# A helical minibinder for an archaeal 4VR domain protein

The site on this archaeal 4-vinyl reductase (4VR) domain-containing protein posed a mixed chemical problem: hydrophobic side chains lay exposed on its strands, bordered by glutamate-rich loops. A binder had to cover the oily patch while accommodating the charges around it. The starting design was a three-helix minibinder of 76 residues.

Target sequence: MRFVRISQPELDKIRKLYESVMSQASHGLFYREGTALGKIIVEMAREDRENFLGTASRLIKGRGWVDDIAFQKDSVIAKGSIETVDSATEPTCHRLRGIIHAVAEEAFDKKLICMEVLCKSTGHAYCEFNLGEMEEVEYVGSESADG

Starting binder: NNDKRLKKIAKALINIYAKLEEYPDDKEAQELKREIYSVPRLRKKVKASNYDPKLLKELFKKVKKLFKKFRKFKKR

The two are predicted to dock like this:
Amino acid sequence: MRFVRISQPELDKIRKLYESVMSQASHGLFYREGTALGKIIVEMAREDRENFLGTASRLIKGRGWVDDIAFQKDSVIAKGSIETVDSATEPTCHRLRGIIHAVAEEAFDKKLICMEVLCKSTGHAYCEFNLGEMEEVEYVGSESADG
Amino acid sequence: NNDKRLKKIAKALINIYAKLEEYPDDKEAQELKREIYSVPRLRKKVKASNYDPKLLKELFKKVKKLFKKFRKFKKR
């Protein structure tokens, strides 16, 4: 089996290239790439059914996407994501989001939405992703700040 | 209670986010998406402060404004 090695600076150049051509649409492509890679990780981790999330986490880390990753019911924490940049106004870990989404849907056996809510690129210490089920949007206004 | 209210906010925001992702080339959708990203930091501050009333009020103001803008966006 042959592999290629791509450094973090090279990944950043690829991101900038696609962003210059496609703007925000490139982020959707990166997410879809992540989903496809995540499905491969799901297939490999299924061989360890009793520790699916542990095996999937080791594979994500072993592939170099993160230094560490932890899946919880409604959130995922990732440290040292290769997709972080020095400074950004929005989360940047679009491929990792796709990987997480595919793994989480398998692990929790339901359709989910995955959103990066905190990112090292935007000044947070790590990256945090929220998981949620597809629902109709409800008005979430408060009539009082007191409970 | 306050924990339930924050969870409802997180749930609503992730669904708005998913809808807005359907419009990658729409300027209004992208602006609204950028506003959504400011809420998680404020949510975290509220929780860390043990639900400081001033921060909680600021959070609900921001979310209310976001929902109003989203409803407007959907009507287009």
């Amino acid at each position: 089996m042959r592999f290629v090695r791509i450094s973090q600076p090279e990944l950043d150049k690829i991101r900038k290239l696609y962003e210059s051509v496609m703007s925000q649409a490139s982020h959707g492509l990166f997410y879809r790439e992540g989903t496809a890679l995540g499905k491969i990780i799901v297939e490999m981790a299924r061989e360890d059914r009793e520790n699916f999330l542990g095996t999937a986490s080791r594979l994500i880390k072993g592939r170099g996407w993160v230094d560490d990753i932890a899946f919880q019911k409604d959130s995922v924490i990732a440290k040292g994501s290769i997709e972080t940049v020095d400074s950004a106004t929005e989360p940047t870990c679009h491929r990792l989001r796709g990987i997480i989404h595919a793994v989480a849907e398998e692990a929790f056996d339901k359709k989910l939405i995955c959103m990066e809510v905190l990112c090292k690129s935007t000044g947070h210490a790590y990256c945090e992703f929220n998981l949620g089920e597809m629902e109709e949007v409800e008005y979430v206004g408060s009539e009082s700040a007191d409970g | 209670n306050n924990d339930k209210r924050l969870k409802k906010i997180a749930k609503a925001l992730i669904n708005i986010y998913a809808k807005l992702e359907e419009y990658p080339d729409d300027k209004e959708a992208q602006e609204l998406k950028r506003e959504i990203y400011s809420v998680p930091r404020l949510r975290k501050k509220v929780k860390a402060s043990n639900y400081d009333p001033k921060l909680l009020k600021e959070l609900f103001k921001k979310v209310k404004k976001l929902f109003k803008k989203f409803r407007k966006f959907k009507k287009r």

All structures and outcomes came from computational prediction, and none was measured. Each mutant carried two replacements in the binder and was compared with the working design, the best one up to that point.

## The strand patch and its rim

The first mutant changed Arg5 to Lys and Tyr17 to Ser, and its predicted affinity was sharply lowered. No reliable complex emerged. Both positions lay in helix 1, but only Tyr17 had made steady contacts, hydrogen bonding to target Arg97 and covering Met115. Loss of that ring was the likelier cause.

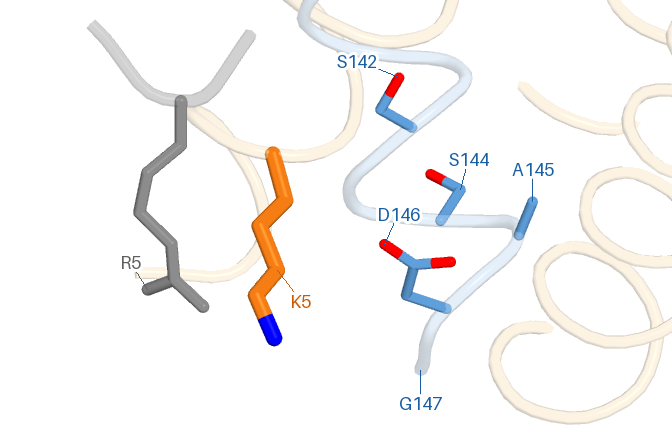
Arg5 to Lys near target Ser142, Ser144 and Asp146, with the old side chain gray, the new one orange and target residues blue. Only one of the repeated predictions is pictured each time, with dashes for its possible hydrogen bonds; the text counts only contacts that most of the models share.

The modelled binding outcome for Ile16 to Val with Tyr37 to Lys was a large loss. Ile16 had no steady partner, whereas Tyr37 in helix 2 had rested against target Glu90, Pro91 and Met115. The binder could no longer be placed with confidence, perhaps because a flexible lysine could not replace that broad ring.

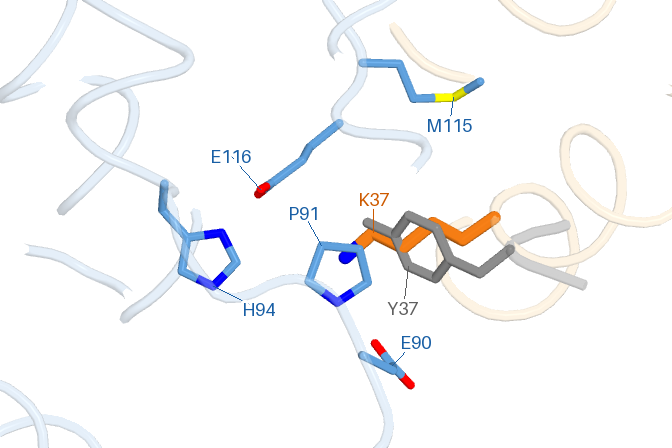
Tyr37 to Lys beside target Glu90, Pro91 and Met115.

Gln30 to Ile with Phe60 to Leu was predicted to reduce affinity greatly, leaving the pose uncertain. Gln30 in helix 2 had touched target Gln24, and Phe60 in helix 3 had no lasting target contact. Those sparse contacts did not explain so large a loss.

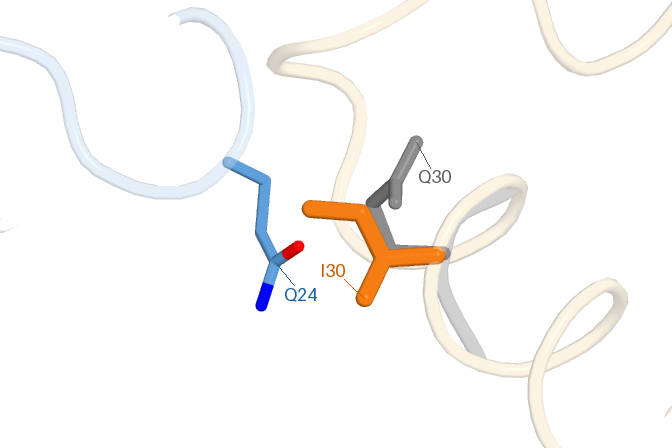
Gln30 to Ile beside target Gln24.

In predicted binding, the mutant with Ile14 to His and Leu56 to Ile was severely impaired and found no settled pose. Ile14 in helix 1 had nestled among target Ile113, Met115, Asn130, Leu131 and Gly132, where a polar ring plausibly fitted poorly. Leu56 had not steadily engaged the target.

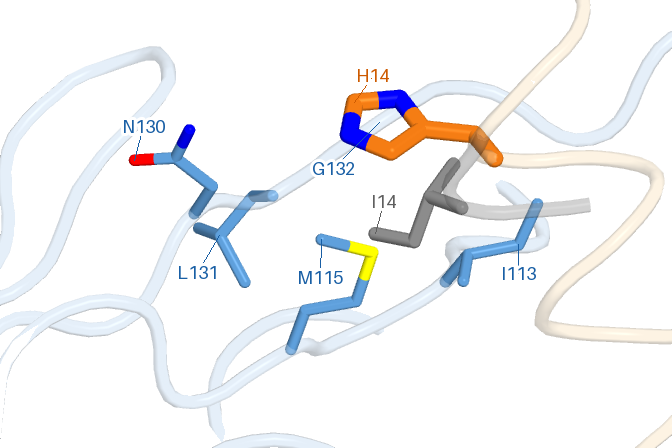
Ile14 to His among target Ile113, Met115 and Asn130.

Carrying Asp25 to Glu and Pro40 to Gln, the binder was impaired in modelled binding. The longer loop residue Glu25 reached target Ala25 more fully, while position 40 in helix 2 moved from target Val117 and Leu118 to Met115 and Val117. Hydrogen bonds from binder Tyr17 to target Arg97 and from binder Lys44 to target Tyr126 disappeared, possibly outweighing the new packing.

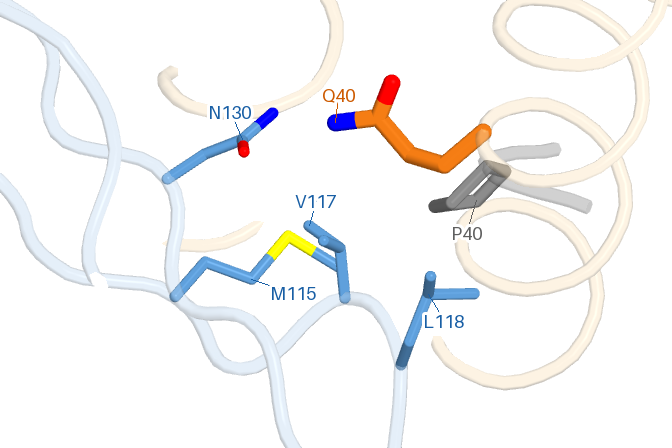
Pro40 to Gln near target Met115, Val117 and Leu118.

The next mutant paired Ile14 to His with Phe70 to Trp, and computed affinity fell steeply. No dependable pose was found. Phe70 in helix 3 had lacked a steady target contact, so the repeated loss pointed to histidine as a poor match for the strand patch, although it was never tested alone.

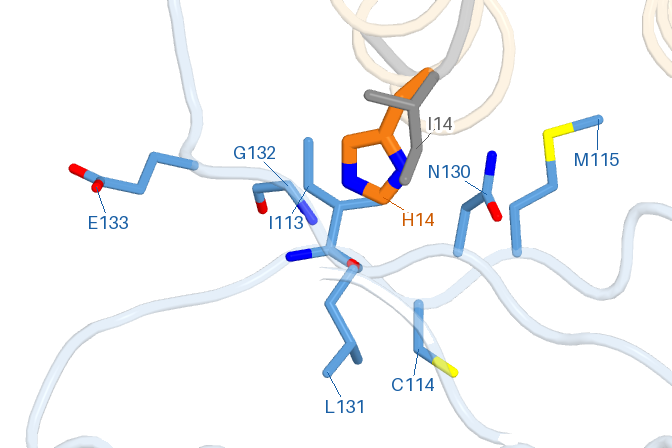
Ile14 to His, overlaid on the earlier pose, near target Ile113, Met115 and Gly132.

For Asn15 to Gln with Tyr37 to Arg, the predicted outcome was a heavy loss, with no convincing complex. Asn15 in helix 1 had hydrogen bonded to the target backbone at Glu133 and Glu135, a geometry that extra length could upset. At position 37, a positive charge again seemed no substitute for tyrosine, despite nearby target Glu90.

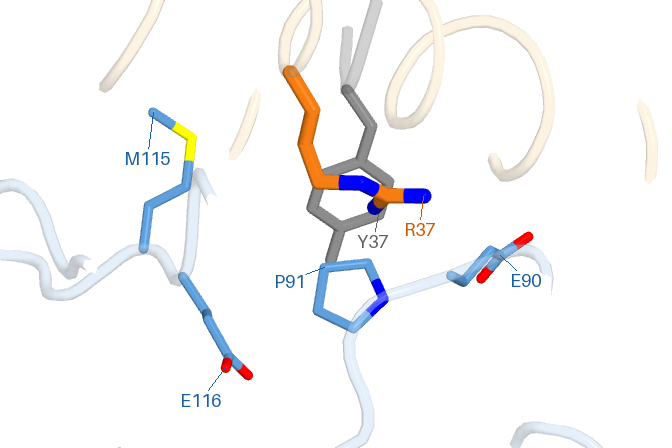
Tyr37 to Arg beside target Glu90, Pro91 and Met115.

Glu21 to Met with Pro40 to Lys was expected to weaken binding greatly, and the pose was unresolved. Methionine could not keep the salt bridge from helix 1 to target Arg97, while lysine put a charge where proline had met target Val117 and Leu118. Either could have been responsible.

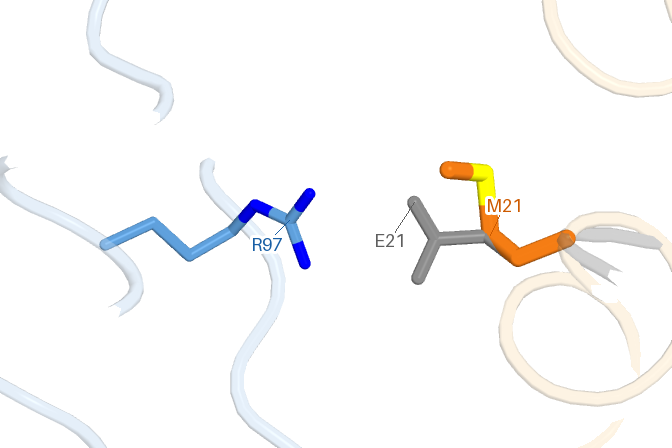
Glu21 to Met, overlaid on the earlier pose, beside target Arg97.

## The acidic loops and neighbouring strands

With Asn15 to Tyr and Tyr17 to Phe, predicted binding was improved, and this mutant became the working design. Tyr15 gave up the backbone hydrogen bonds to lie along target Met134 through Val137. Phe17 lost the hydrogen bond to target Arg97 but packed against it, Ile113 and Met115. Broader packing apparently repaid the lost bonds, though neither replacement could be credited alone.

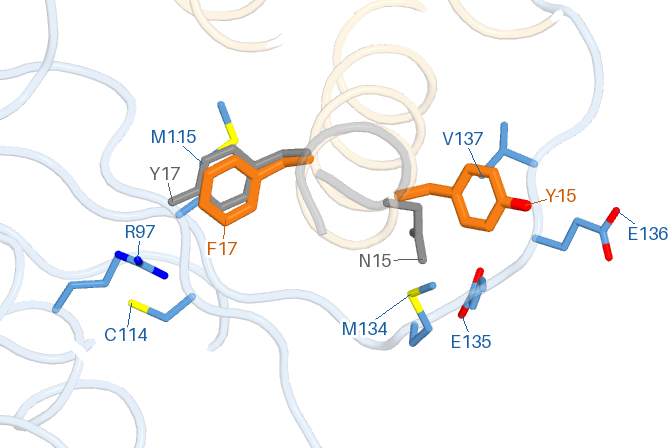
Asn15 to Tyr and Tyr17 to Phe with target Arg97, Met115 and Met134 through Val137.

Carrying Tyr15 to Phe and Tyr37 to Val, the binder was greatly impaired in computed binding. The pose shifted, with Phe15 only grazing target Val137 and Val37 keeping target Met115 but losing Glu90 and Pro91. Valine was probably too short to span strand and loop, and the missing hydroxyl at position 15 may also have mattered.

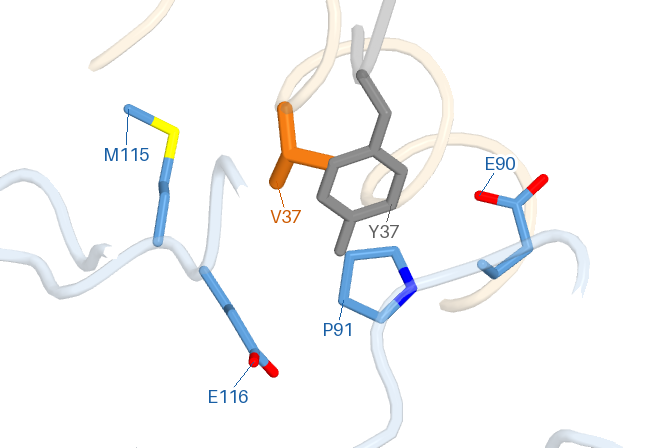
Tyr37 to Val beside target Glu90, Pro91 and Met115.

Next came Tyr15 to Ile with Glu21 to His, and predicted affinity dropped far below that of the working design. The binder had no clear placement. The pair removed both the ring lying on target Met134 through Val137 and the charge partner of target Arg97, so their effects could not be separated.

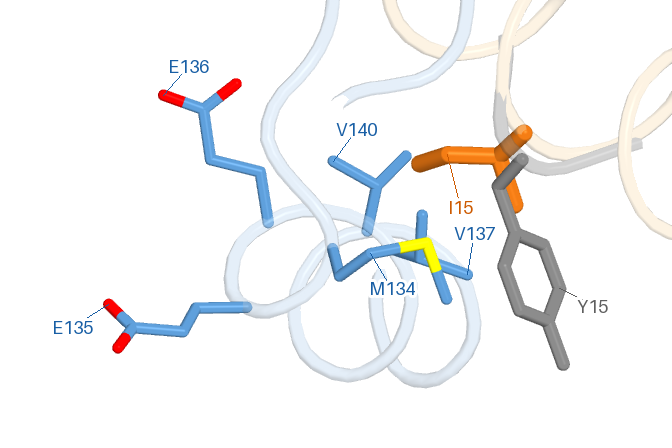
Tyr15 to Ile beside target Met134 through Val137.

The computed binding outcome for Ile14 to Glu with Pro40 to Trp was a loss. Glu14 kept target Ile113 and hydrogen bonded to Asn130 but lost Leu131 and Gly132, while Trp40 spread beyond target Val117 to Met115 and Asn130. The binder moved and its Tyr15 left target Met134 and Glu135, suggesting that the new charge or bulk came at the expense of existing packing.

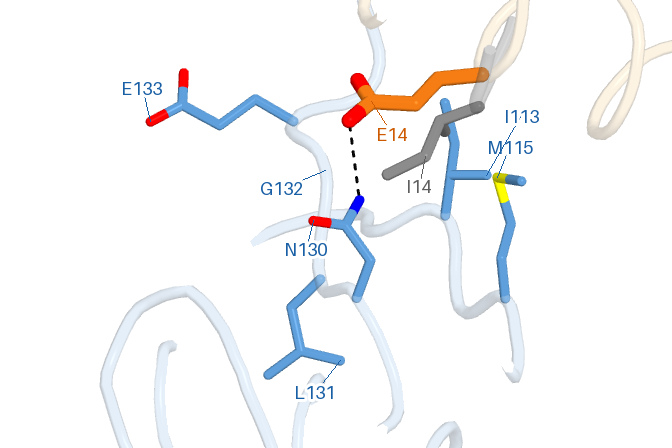
Ile14 to Glu near target Ile113, Asn130 and Gly132.

Tyr37 to Asp with Val63 to Leu was predicted to reduce affinity sharply, and no trustworthy pose remained. Val63 in helix 3 had only brushed target Gly141 and Val140. Aspartate was the stronger suspect, since it removed the ring and brought a like charge toward target Glu90.

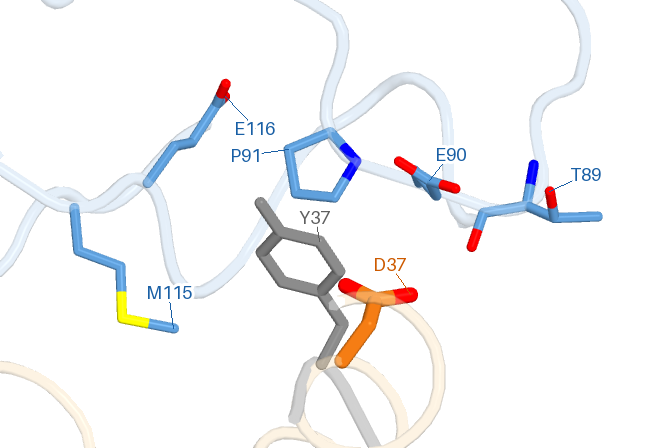
Tyr37 to Asp, overlaid on the earlier pose, near target Glu90, Pro91 and Met115.

In modelled binding, the mutant with Lys11 to Tyr and Phe67 to Val was essentially unchanged, and it was not kept. Position 11 in helix 1 exchanged glancing contacts with target Glu135 and Val137 for packing against Gly132. Position 67 in helix 3 lost its hold on target Val137 and Glu138. These effects were perhaps small or offsetting.

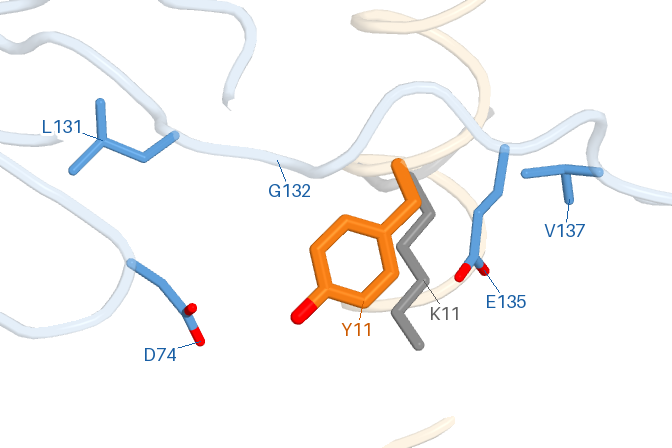
Lys11 to Tyr near target Gly132, Glu135 and Val137.

## Helix 2 and the edges of the interface

Carrying Arg34 to Lys and Ile36 to Leu, the binder was improved in predicted binding and became the working design. Lys34 only skimmed target Glu90, where arginine had formed a salt bridge, and Leu36 met target Met115 as isoleucine had. The contacts did not explain the gain, although leucine's greater preference for helices might have steadied helix 2.

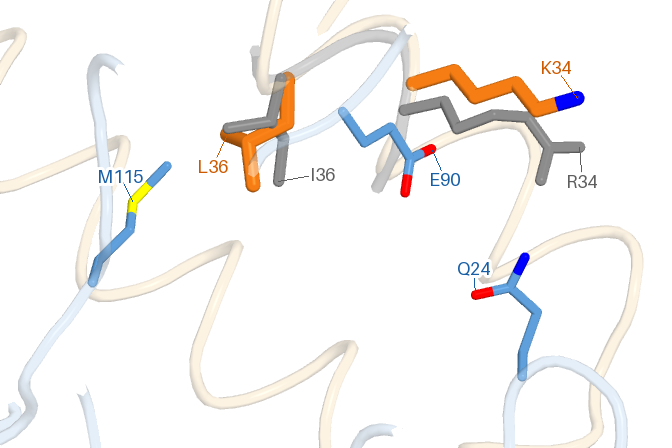
Arg34 to Lys and Ile36 to Leu with target Gln24, Glu90 and Met115.

Another mutant combined Lys44 to Arg with Phe67 to Ile. Computed affinity was neither clearly raised nor lowered, so the working design stood. Arg44 in helix 2 preserved the hydrogen bond to target Tyr126 and the salt bridge to Glu128, leaning on His124 instead of Leu118. Ile67 kept target Val140 but lost Val137. The largely conserved chemistry was consistent with the flat result.

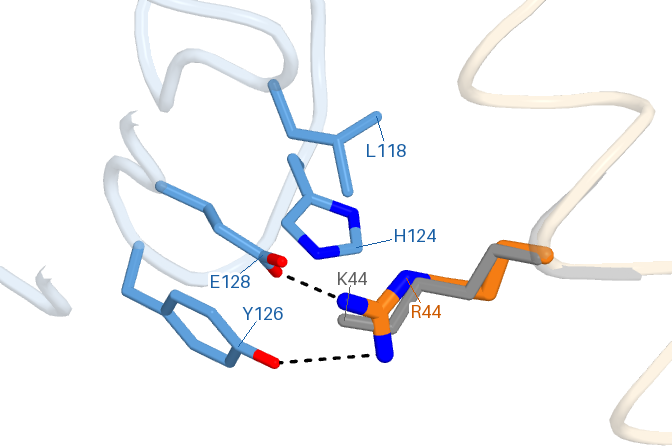
Lys44 to Arg among target Leu118, His124, Tyr126 and Glu128.

The predicted binding outcome for Tyr15 to Trp with Lys33 to Tyr was a loss. Trp15 still covered target Met134 through Glu136 and added Val137, while position 33 in helix 2 stayed at the fringe of target Glu90. The contacts offered no clear cause, and wider coverage evidently did not guarantee a gain.

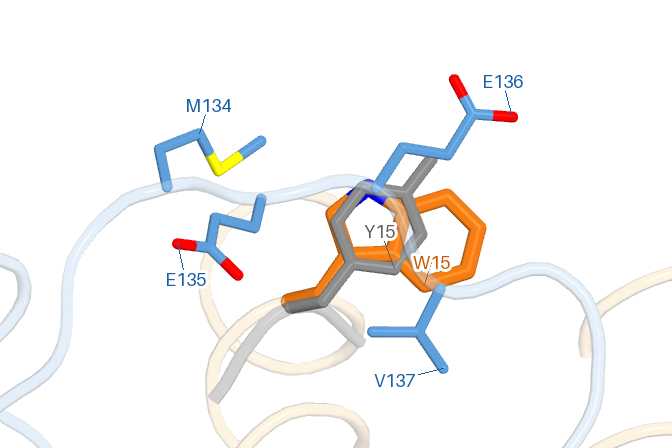
Tyr15 to Trp along target Met134 through Val137.

Arg41 to Glu with Lys44 to Phe was predicted to enhance affinity, and both helix 2 replacements were carried forward. Arg41 had hydrogen bonded to the backbone of target Thr122, whereas Glu41 bonded to Thr122 and His124 and lay against the histidine. Phe44 gave up the polar links to target Tyr126 and Glu128 but covered Leu118 and His124. Joint engagement of His124 plausibly helped, as might a new hydrogen bond from binder Arg43 to target Asn130.

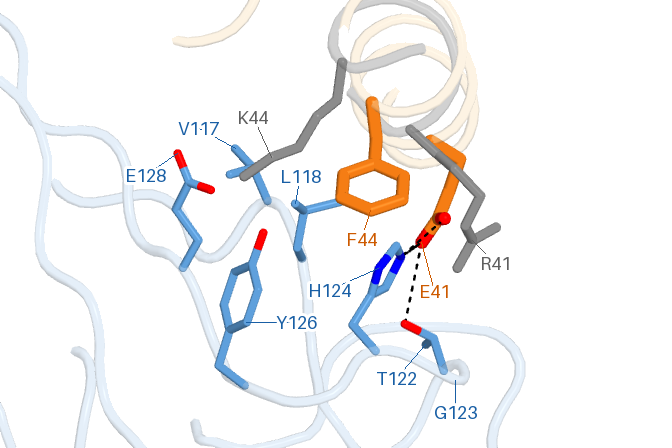
Arg41 to Glu and Lys44 to Phe with target Leu118, Thr122 and His124.

With Lys11 to His and Lys64 to Ser, expected binding was about unchanged, and the pair was not adopted. Lys11 had by then formed a salt bridge with target Glu135, whereas His11 only grazed Glu135 and Val137. Position 64 in helix 3 traded a faint contact with target Gly141 for one with Tyr139. That salt bridge therefore appeared dispensable.

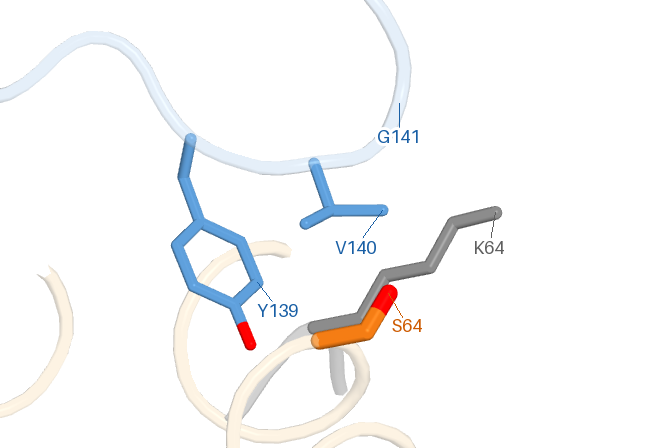
Lys64 to Ser near target Tyr139, Val140 and Gly141.

## The whole interface

The best design combined Asn15 to Tyr, Tyr17 to Phe, Arg34 to Lys, Ile36 to Leu, Arg41 to Glu and Lys44 to Phe. It had a confidently modelled interface and was predicted to bind far better than the starting design.

Final binder: NNDKRLKKIAKALIYIFAKLEEYPDDKEAQELKKELYSVPELRFKVKASNYDPKLLKELFKKVKKLFKKFRKFKKR

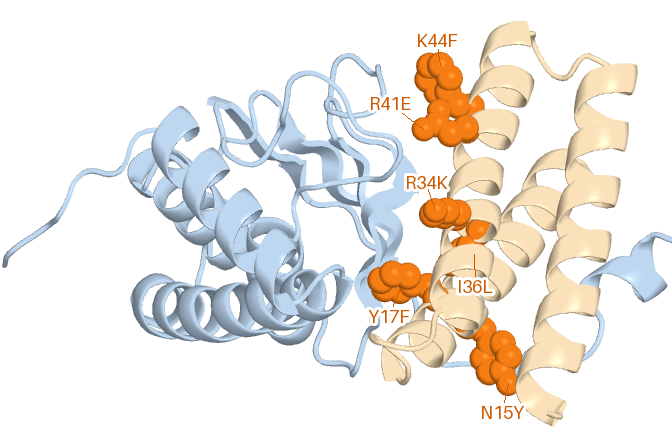
The final complex, with the target pale blue, the binder pale orange and side chains that differ from the start as orange spheres.

The predictions favored a hydrophobic centre, with binder Ile14, Phe17 and Leu36 over target Ile113 and Met115, and compact Pro40 on target Val117. Around it they favored Tyr15 along target Met134 through Val137, Tyr37 spanning target Glu90, Pro91 and Met115, and acidic Glu21 opposite target Arg97. Near target His124, they preferred a hydrogen-bonding glutamate at binder position 41 together with an aromatic ring at 44. Binder positions 11, 64 and 67 appeared more tolerant.

Because replacements came in pairs, each preference remained an inference. Within that limit, the predictions argued against polar or charged residues at binder position 14, loss of the ring at 17, loss of the acid at 21, larger side chains at 40 and, most consistently, charged or small replacements for Tyr37.